Minibinder substitutions against a winged helix-turn-helix protein

The surface covered by the binder was an arginine-rich helical face, with neighbouring loops and strands, on a winged helix-turn-helix domain-containing protein from an uncultured Megasphaera species. The binder, 93 residues long, met it with its first and third helices.

Target sequence: RTRGEVLQQTTSYTIRDLTIDKEKFTVLRGQQPIALTPTEFNLLLVLASAPDRVFSRMQLVDKVQGGYGFEGYERTIDTHIRNLRKKLEPDPAHPTYILTVYGIGYKFNGGAHEES

Starting binder sequence: DEAKRAEYARLVREDHELMAALAEKARALSGGVELPEELRRQMAEASGLLSRPDFLDLSDAEKEEILSKADDVLLALEAYIPQLQEEARRRAQ

Structure prediction before any mutation:
Amino acid sequence: RTRGEVLQQTTSYTIRDLTIDKEKFTVLRGQQPIALTPTEFNLLLVLASAPDRVFSRMQLVDKVQGGYGFEGYERTIDTHIRNLRKKLEPDPAHPTYILTVYGIGYKFNGGAHEES
Amino acid sequence: DEAKRAEYARLVREDHELMAALAEKARALSGGVELPEELRRQMAEASGLLSRPDFLDLSDAEKEEILSKADDVLLALEAYIPQLQEEARRRAQ
């Protein structure tokens, strides 16, 4: 925005050190490939496309269309977030990409300043 | 820290409730046939770990490992239920 980027790539996102390719279903952290299931990939894509925005579990279910046909649709999000963190985070117990906003939902940490 | 602790308590409670609900649904669909042995073993292990009186006092890494085992069980049950539904439907013609 500040400089020369003509058009946003609609098929890939680059945010922090992640490169997310929607057509290839691939994620690189730096140069390291991260293998994700389709559900994990879609969750990452939804969150990373709106950095720092908090999504409730219900909003994430709606976005990823990943309900697997049992009554715990919202709880399924927690499961998939945990599995996503296991693969993406250097230390899943202390995540720095996918953050929990306790009592509300999840967000992608855009790496922006916490606050001024 | 209190909010994080409450979140872990919610996850434990919801995991127990969901495992019980899915197991009951599987038994109903199968006419009382037991779940596969390996799945039953995994359920018992996860439930035991989630029921530890000291769960909330474990390190974050230990809590995450236990919840991950429970999540694997929940996903396995979720995958199994459609198979039982199809088999039950075929038996009823």

All structures and binding effects described here were inferred by computation, and none was observed experimentally. Each step was made on, and compared with, the reference, meaning the best design up to that point. Substitutions always refer to the binder.

Step 1. E64A caused a large predicted loss and was dropped. In helix 3 of the binder, E64 had formed a salt bridge with target R82 and lain against target A93. Alanine has neither the charge nor the reach for that bridge, which may be why the variant could not be placed reliably on the target.

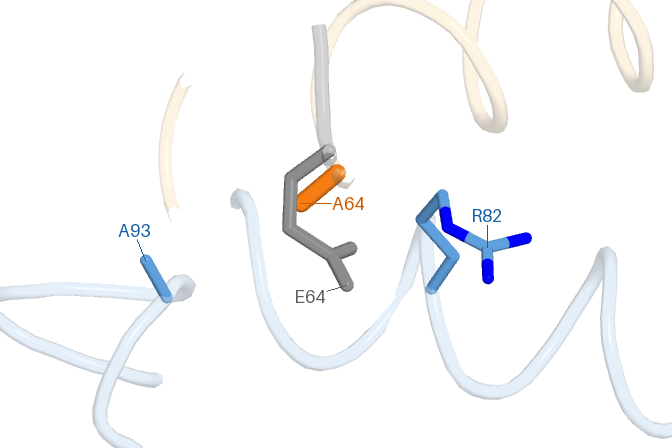
E64A overlaid on the reference pose near target R82 and A93, with the old side chain in gray, the new one in orange and target residues in blue. Here and below, any dashes link polar atoms that lie close in one sampled model; some don't hold up in repeat predictions, and the text doesn't count them.

Step 2. E64D underperformed in silico and was not kept. Aspartate preserves the negative charge but is one methylene shorter, and the binding geometry became uncertain. Together with the larger loss for alanine, this suggested that pairing with target R82 took both charge and length.

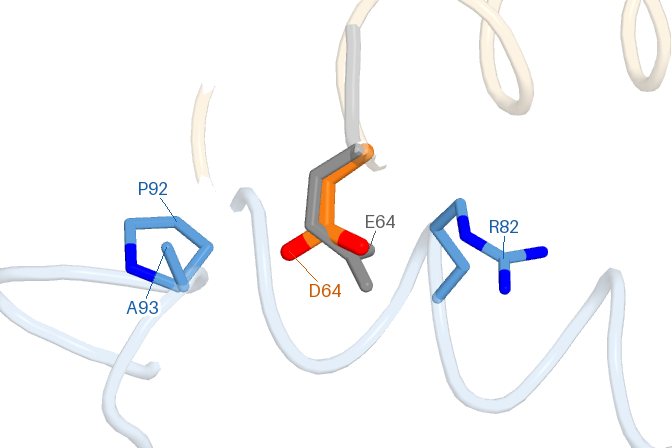
E64D overlaid on the reference pose, with target R82, P92 and A93.

Step 3. D71L was predicted to impair binding and was discarded. Binder D71, in helix 3, had bridged target R75 and R82 while hydrogen bonding to and resting against target T79. Leucine can make none of these polar interactions, a likely reason that no dependable arrangement emerged.

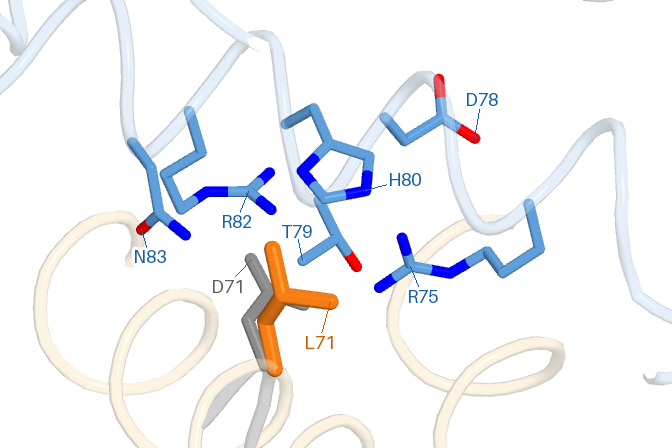
D71L overlaid on the reference pose, among target R75, T79, R82 and their neighbours.

Step 4. With L18Y+L67M+E78Q, the modelled interface improved, and this design became the reference. In helix 1, binder Y18 kept the leucine's contact with target R75 and also reached target G72. In helix 3, M67 lay against target R82 as the leucine had, while Q78 gave up the glutamate's contact with target F70 and only grazed target T76. Binder L74 also came to rest on target R75. The gain could not be assigned to any one substitution.

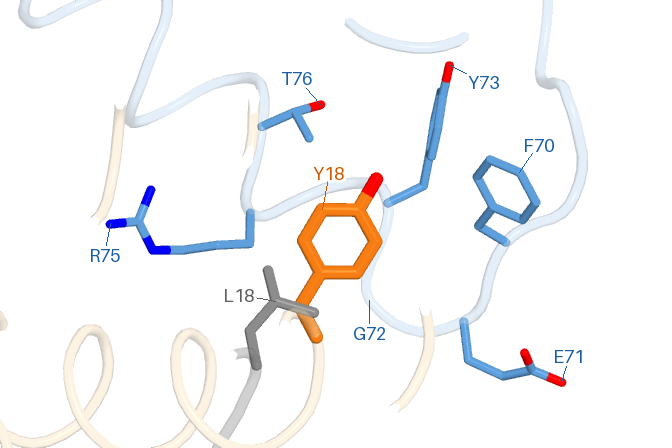
L18Y beside target F70, G72, Y73, R75 and T76.

Step 5. A3E left predicted binding essentially unchanged and was not adopted. Alanine and glutamate both touched target Y102 from the start of helix 1, and the added charge found no partner.

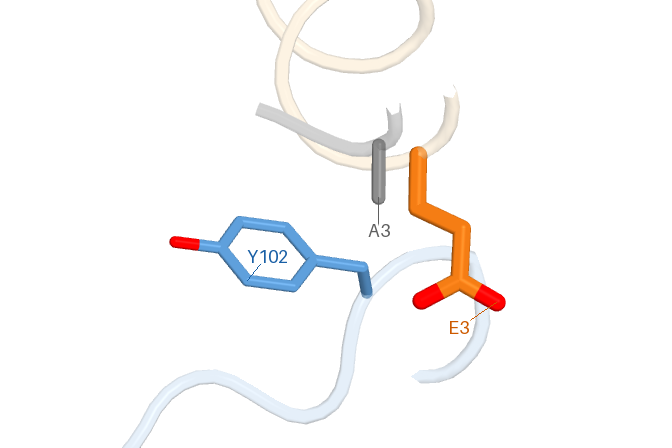
A3E next to target Y102.

Step 6. The modelled interface deteriorated sharply with D15E+Y18W+S68E, so the reference stayed. Binder D15 had paired with target R75, Y18 had touched target G72 and R75, and S68 had hydrogen bonded to target K86. All three replacements were larger, so crowding was possible, but the variant's placement was too uncertain to show a cause.

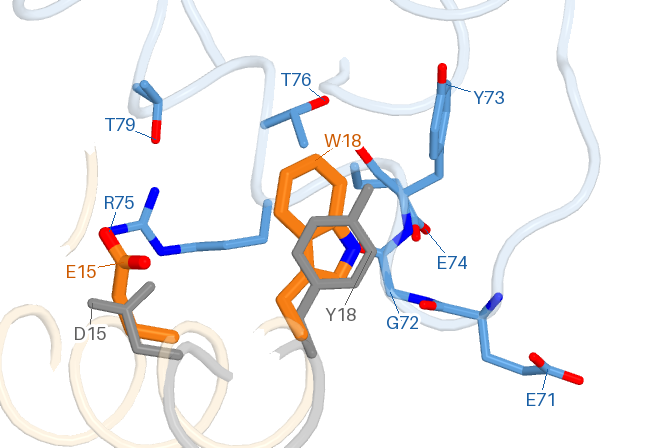
Y18W and D15E overlaid on the reference pose, near target G72, Y73, R75 and T76.

Step 7. E14M strongly reduced predicted binding and was dropped. Binder E14, in helix 1, had formed a salt bridge with target R57, despite lying near the like-charged target D78. Methionine removed both attraction and repulsion, and no reliable complex resulted, suggesting that the bridge mattered more.

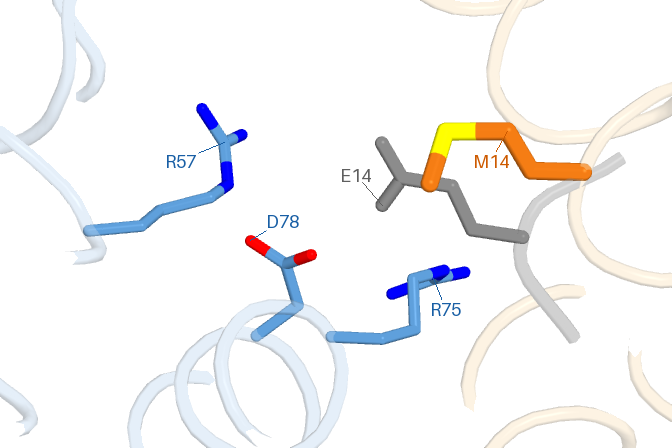
E14M with target R57, R75 and D78.

Step 8. E7L+L74N+L75Y underperformed badly in silico and was set aside. Binder E7, in helix 1, had rested on target Y102 near target D78, while binder L74 and L75 had covered target R75 and T79, respectively. Making one leucine polar and the other bulky may have disturbed that packing, but the binding mode was unresolved and the three effects could not be separated.

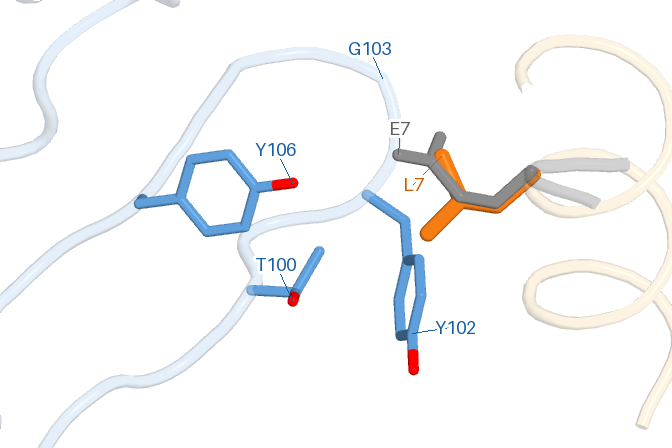
E7L overlaid on the reference pose, with target T100, Y102, G103 and Y106.

Step 9. D71E brought a large predicted loss and was not retained. The charge was conserved, yet the model no longer settled on a binding position. An extra methylene probably kept the carboxylate from fitting among target R75, T79 and R82. Since leucine had also lost ground, the site appeared to need an acid of aspartate's length.

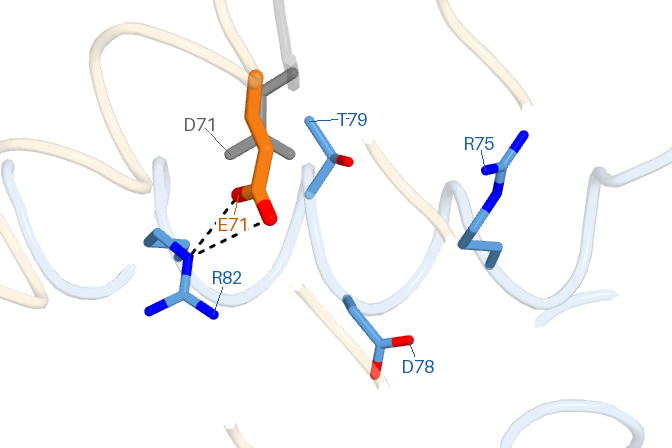
D71E among target R75, D78, T79 and R82.

Step 10. Predicted binding fell steeply with E7K+K25A+Q85K, which was discarded. Binder K25 had only brushed target F70, and binder Q85 had no lasting contact. Lysine at position 7 might have been expected to suit the nearby target D78, although it also brought positive charge toward an arginine-rich face. With three changes and no trustworthy geometry, the cause remained open.

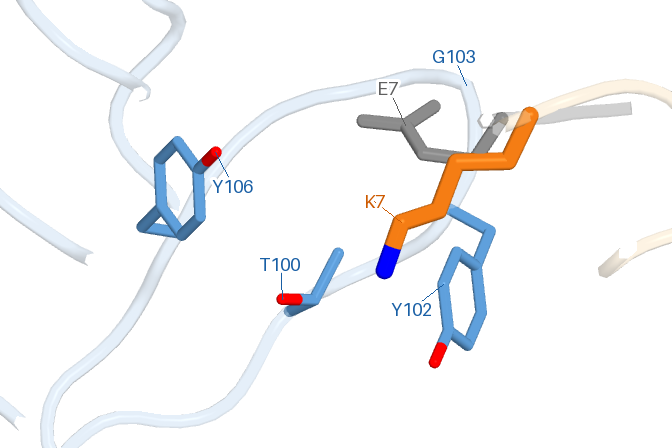
E7K overlaid on the reference pose, with target T100, Y102, G103 and Y106.

Step 11. K4I+Y18L+Q85T was predicted to impair binding severely and was not carried forward. Binder K4 had lain against target Y102 and Y18 against target G72 and R75, whereas Q85 had no steady partner. The variant could not be positioned with any certainty, and the old contacts did not reveal which change was responsible.

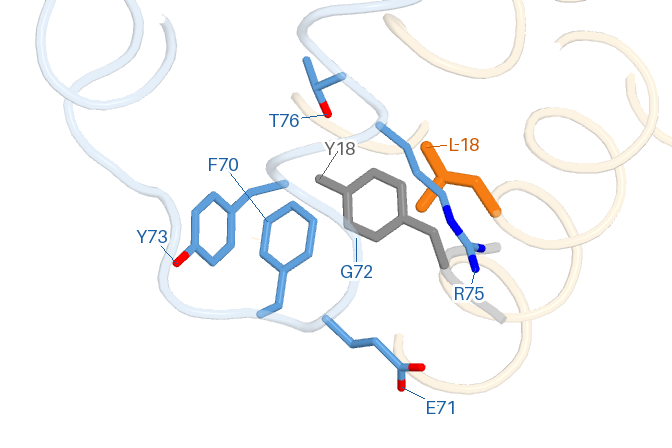
Y18L with target F70, G72, Y73, R75 and T76.

Step 12. L74F reduced predicted binding and was dropped. Binder L74 had packed against target R75, and with phenylalanine the placement became doubtful. The larger, rigid ring may have fitted poorly beside an arginine already engaged by several binder residues.

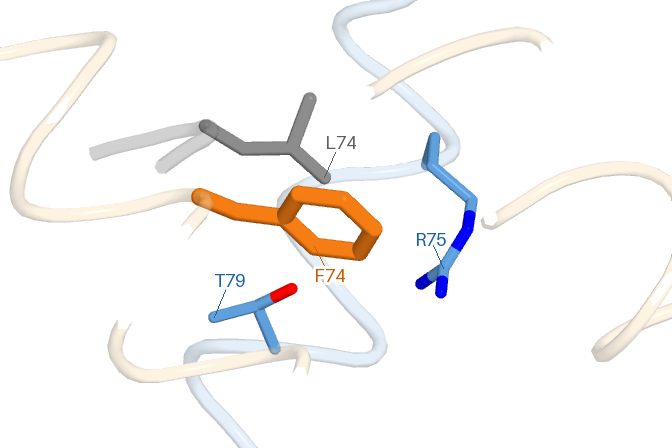
L74F next to target R75 and T79.

Step 13. Under L11H+E14Q+Q85M the modelled interface deteriorated greatly, and the reference was kept. Binder L11 had packed on target R75 and D78, and histidine made that spot more polar. Neutral Q14 could not maintain the salt bridge to target R57. The absence of a well-defined complex was consistent with step 7, though none of these substitutions was tested alone.

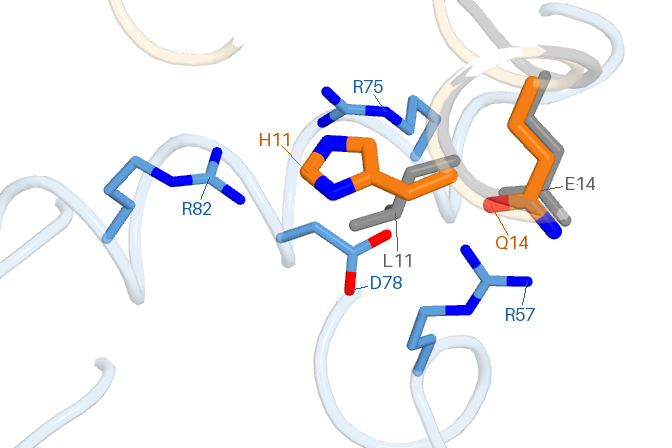
L11H and E14Q overlaid on the reference pose, with target R57, R75, D78 and R82.

Step 14. D15S produced a large predicted gain and became the reference. In helix 1, the salt bridge to target R75 gave way to a hydrogen bond from serine. Binder Y18 left target G72 and hydrogen bonded to target T76, binder A21 reached target Y73, and binder E14 came near the like-charged target E74. Because target R75 was already paired with binder D71, a small neutral partner may have served it better than a second acid, letting the helix settle differently.

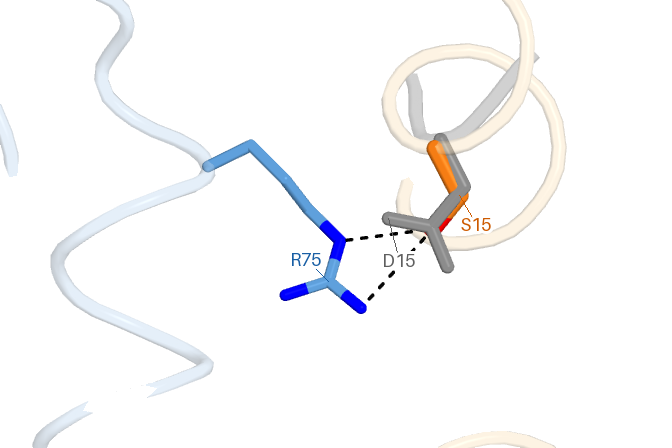
D15S beside target R75.

Step 15. E7S underperformed in silico and was not adopted. Serine still touched target Y102 and removed the like-charge pairing with target D78, but binder A21 lost its contact with target Y73. Relieving the apparent repulsion brought no net benefit, and the local contacts did not readily explain the loss.

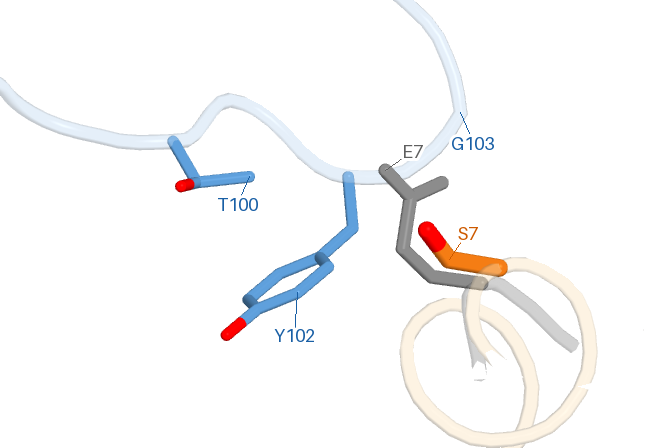
E7S with target T100, Y102 and G103.

Step 16. Y18L improved predicted binding and became the reference, restoring the starting residue. Leucine kept the tyrosine's packing on target Y73 and R75 but lost its hydrogen bond to target T76. Binder E14 was no longer close to target E74, and binder A21 lost touch with target Y73. With S15 present, compact nonpolar packing and less repulsion may have outweighed the lost contacts. The result also cautioned against crediting tyrosine for step 4.

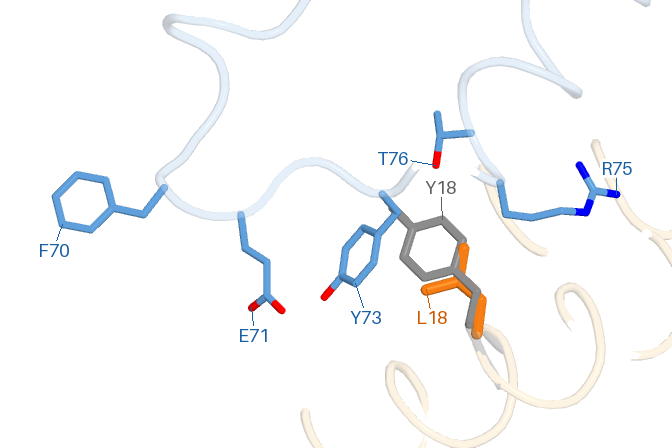
Y18L beside target F70, E71, Y73, R75 and T76.

Step 17. E7L led to a large predicted loss and was discarded. Leucine might have seemed suited to the ring of target Y102, and it removed the charge near target D78, yet no reliable binding mode was found. As with serine, the contacts left the preference for glutamate unexplained.

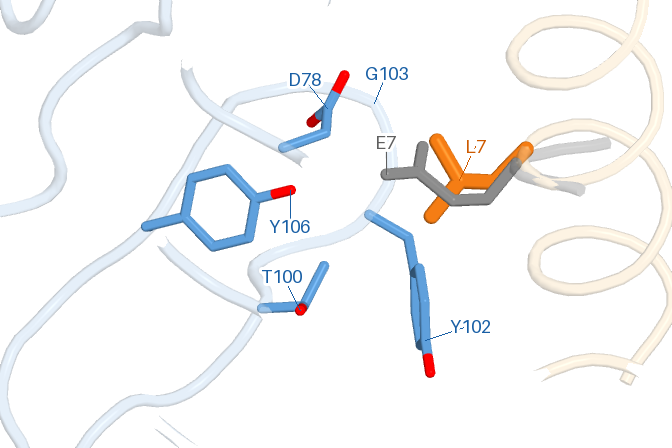
E7L overlaid on the reference pose, with target D78, T100, Y102, G103 and Y106.

The best design overall came from step 16 and carried D15S+L67M+E78Q relative to the start. It far outperformed the starting binder in silico, and its interface was predicted with confidence.

Final binder sequence: DEAKRAEYARLVRESHELMAALAEKARALSGGVELPEELRRQMAEASGLLSRPDFLDLSDAEKEEIMSKADDVLLALQAYIPQLQEEARRRAQ

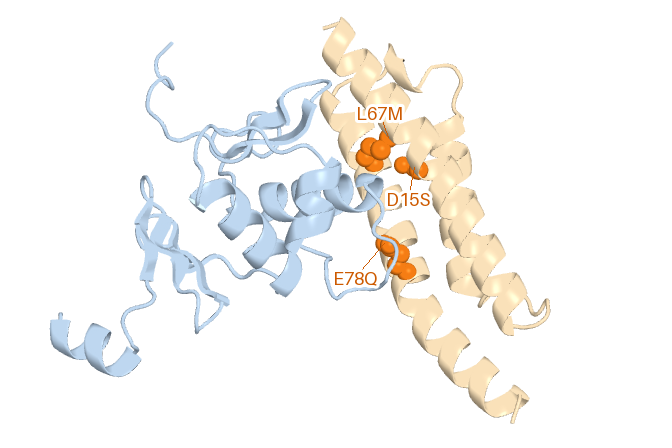
The final complex, with the target in pale blue, the binder in pale orange and side chains that differ from the start as orange spheres.

Overall, the predictions favored binder acids matched in position and length to the target's arginines: E14 for R57, E64 for R82, and D71 between R75 and R82, where it also hydrogen bonded to T79. Around target R75 they favored a small polar serine at binder position 15 and leucines at 18 and 74. Glutamate was preferred at binder position 7, against target Y102, despite the nearby like charge.

The final model also held binder R10 paired with target D78, S68 hydrogen bonded to target K86, and Q78 to target T76. Binder L11, M67 and L75 packed on target R75, R82 and T79, respectively. The separate worth of these contacts was not tested.

The predictions disfavored neutralizing the binder's acids at 7, 14, 64 and 71, shortening E64, lengthening D71, and placing aromatic rings at 74 or, alongside S15, at 18. A salt bridge was not always worth keeping, however: at position 15, giving one up for a hydrogen bond brought the largest predicted gain.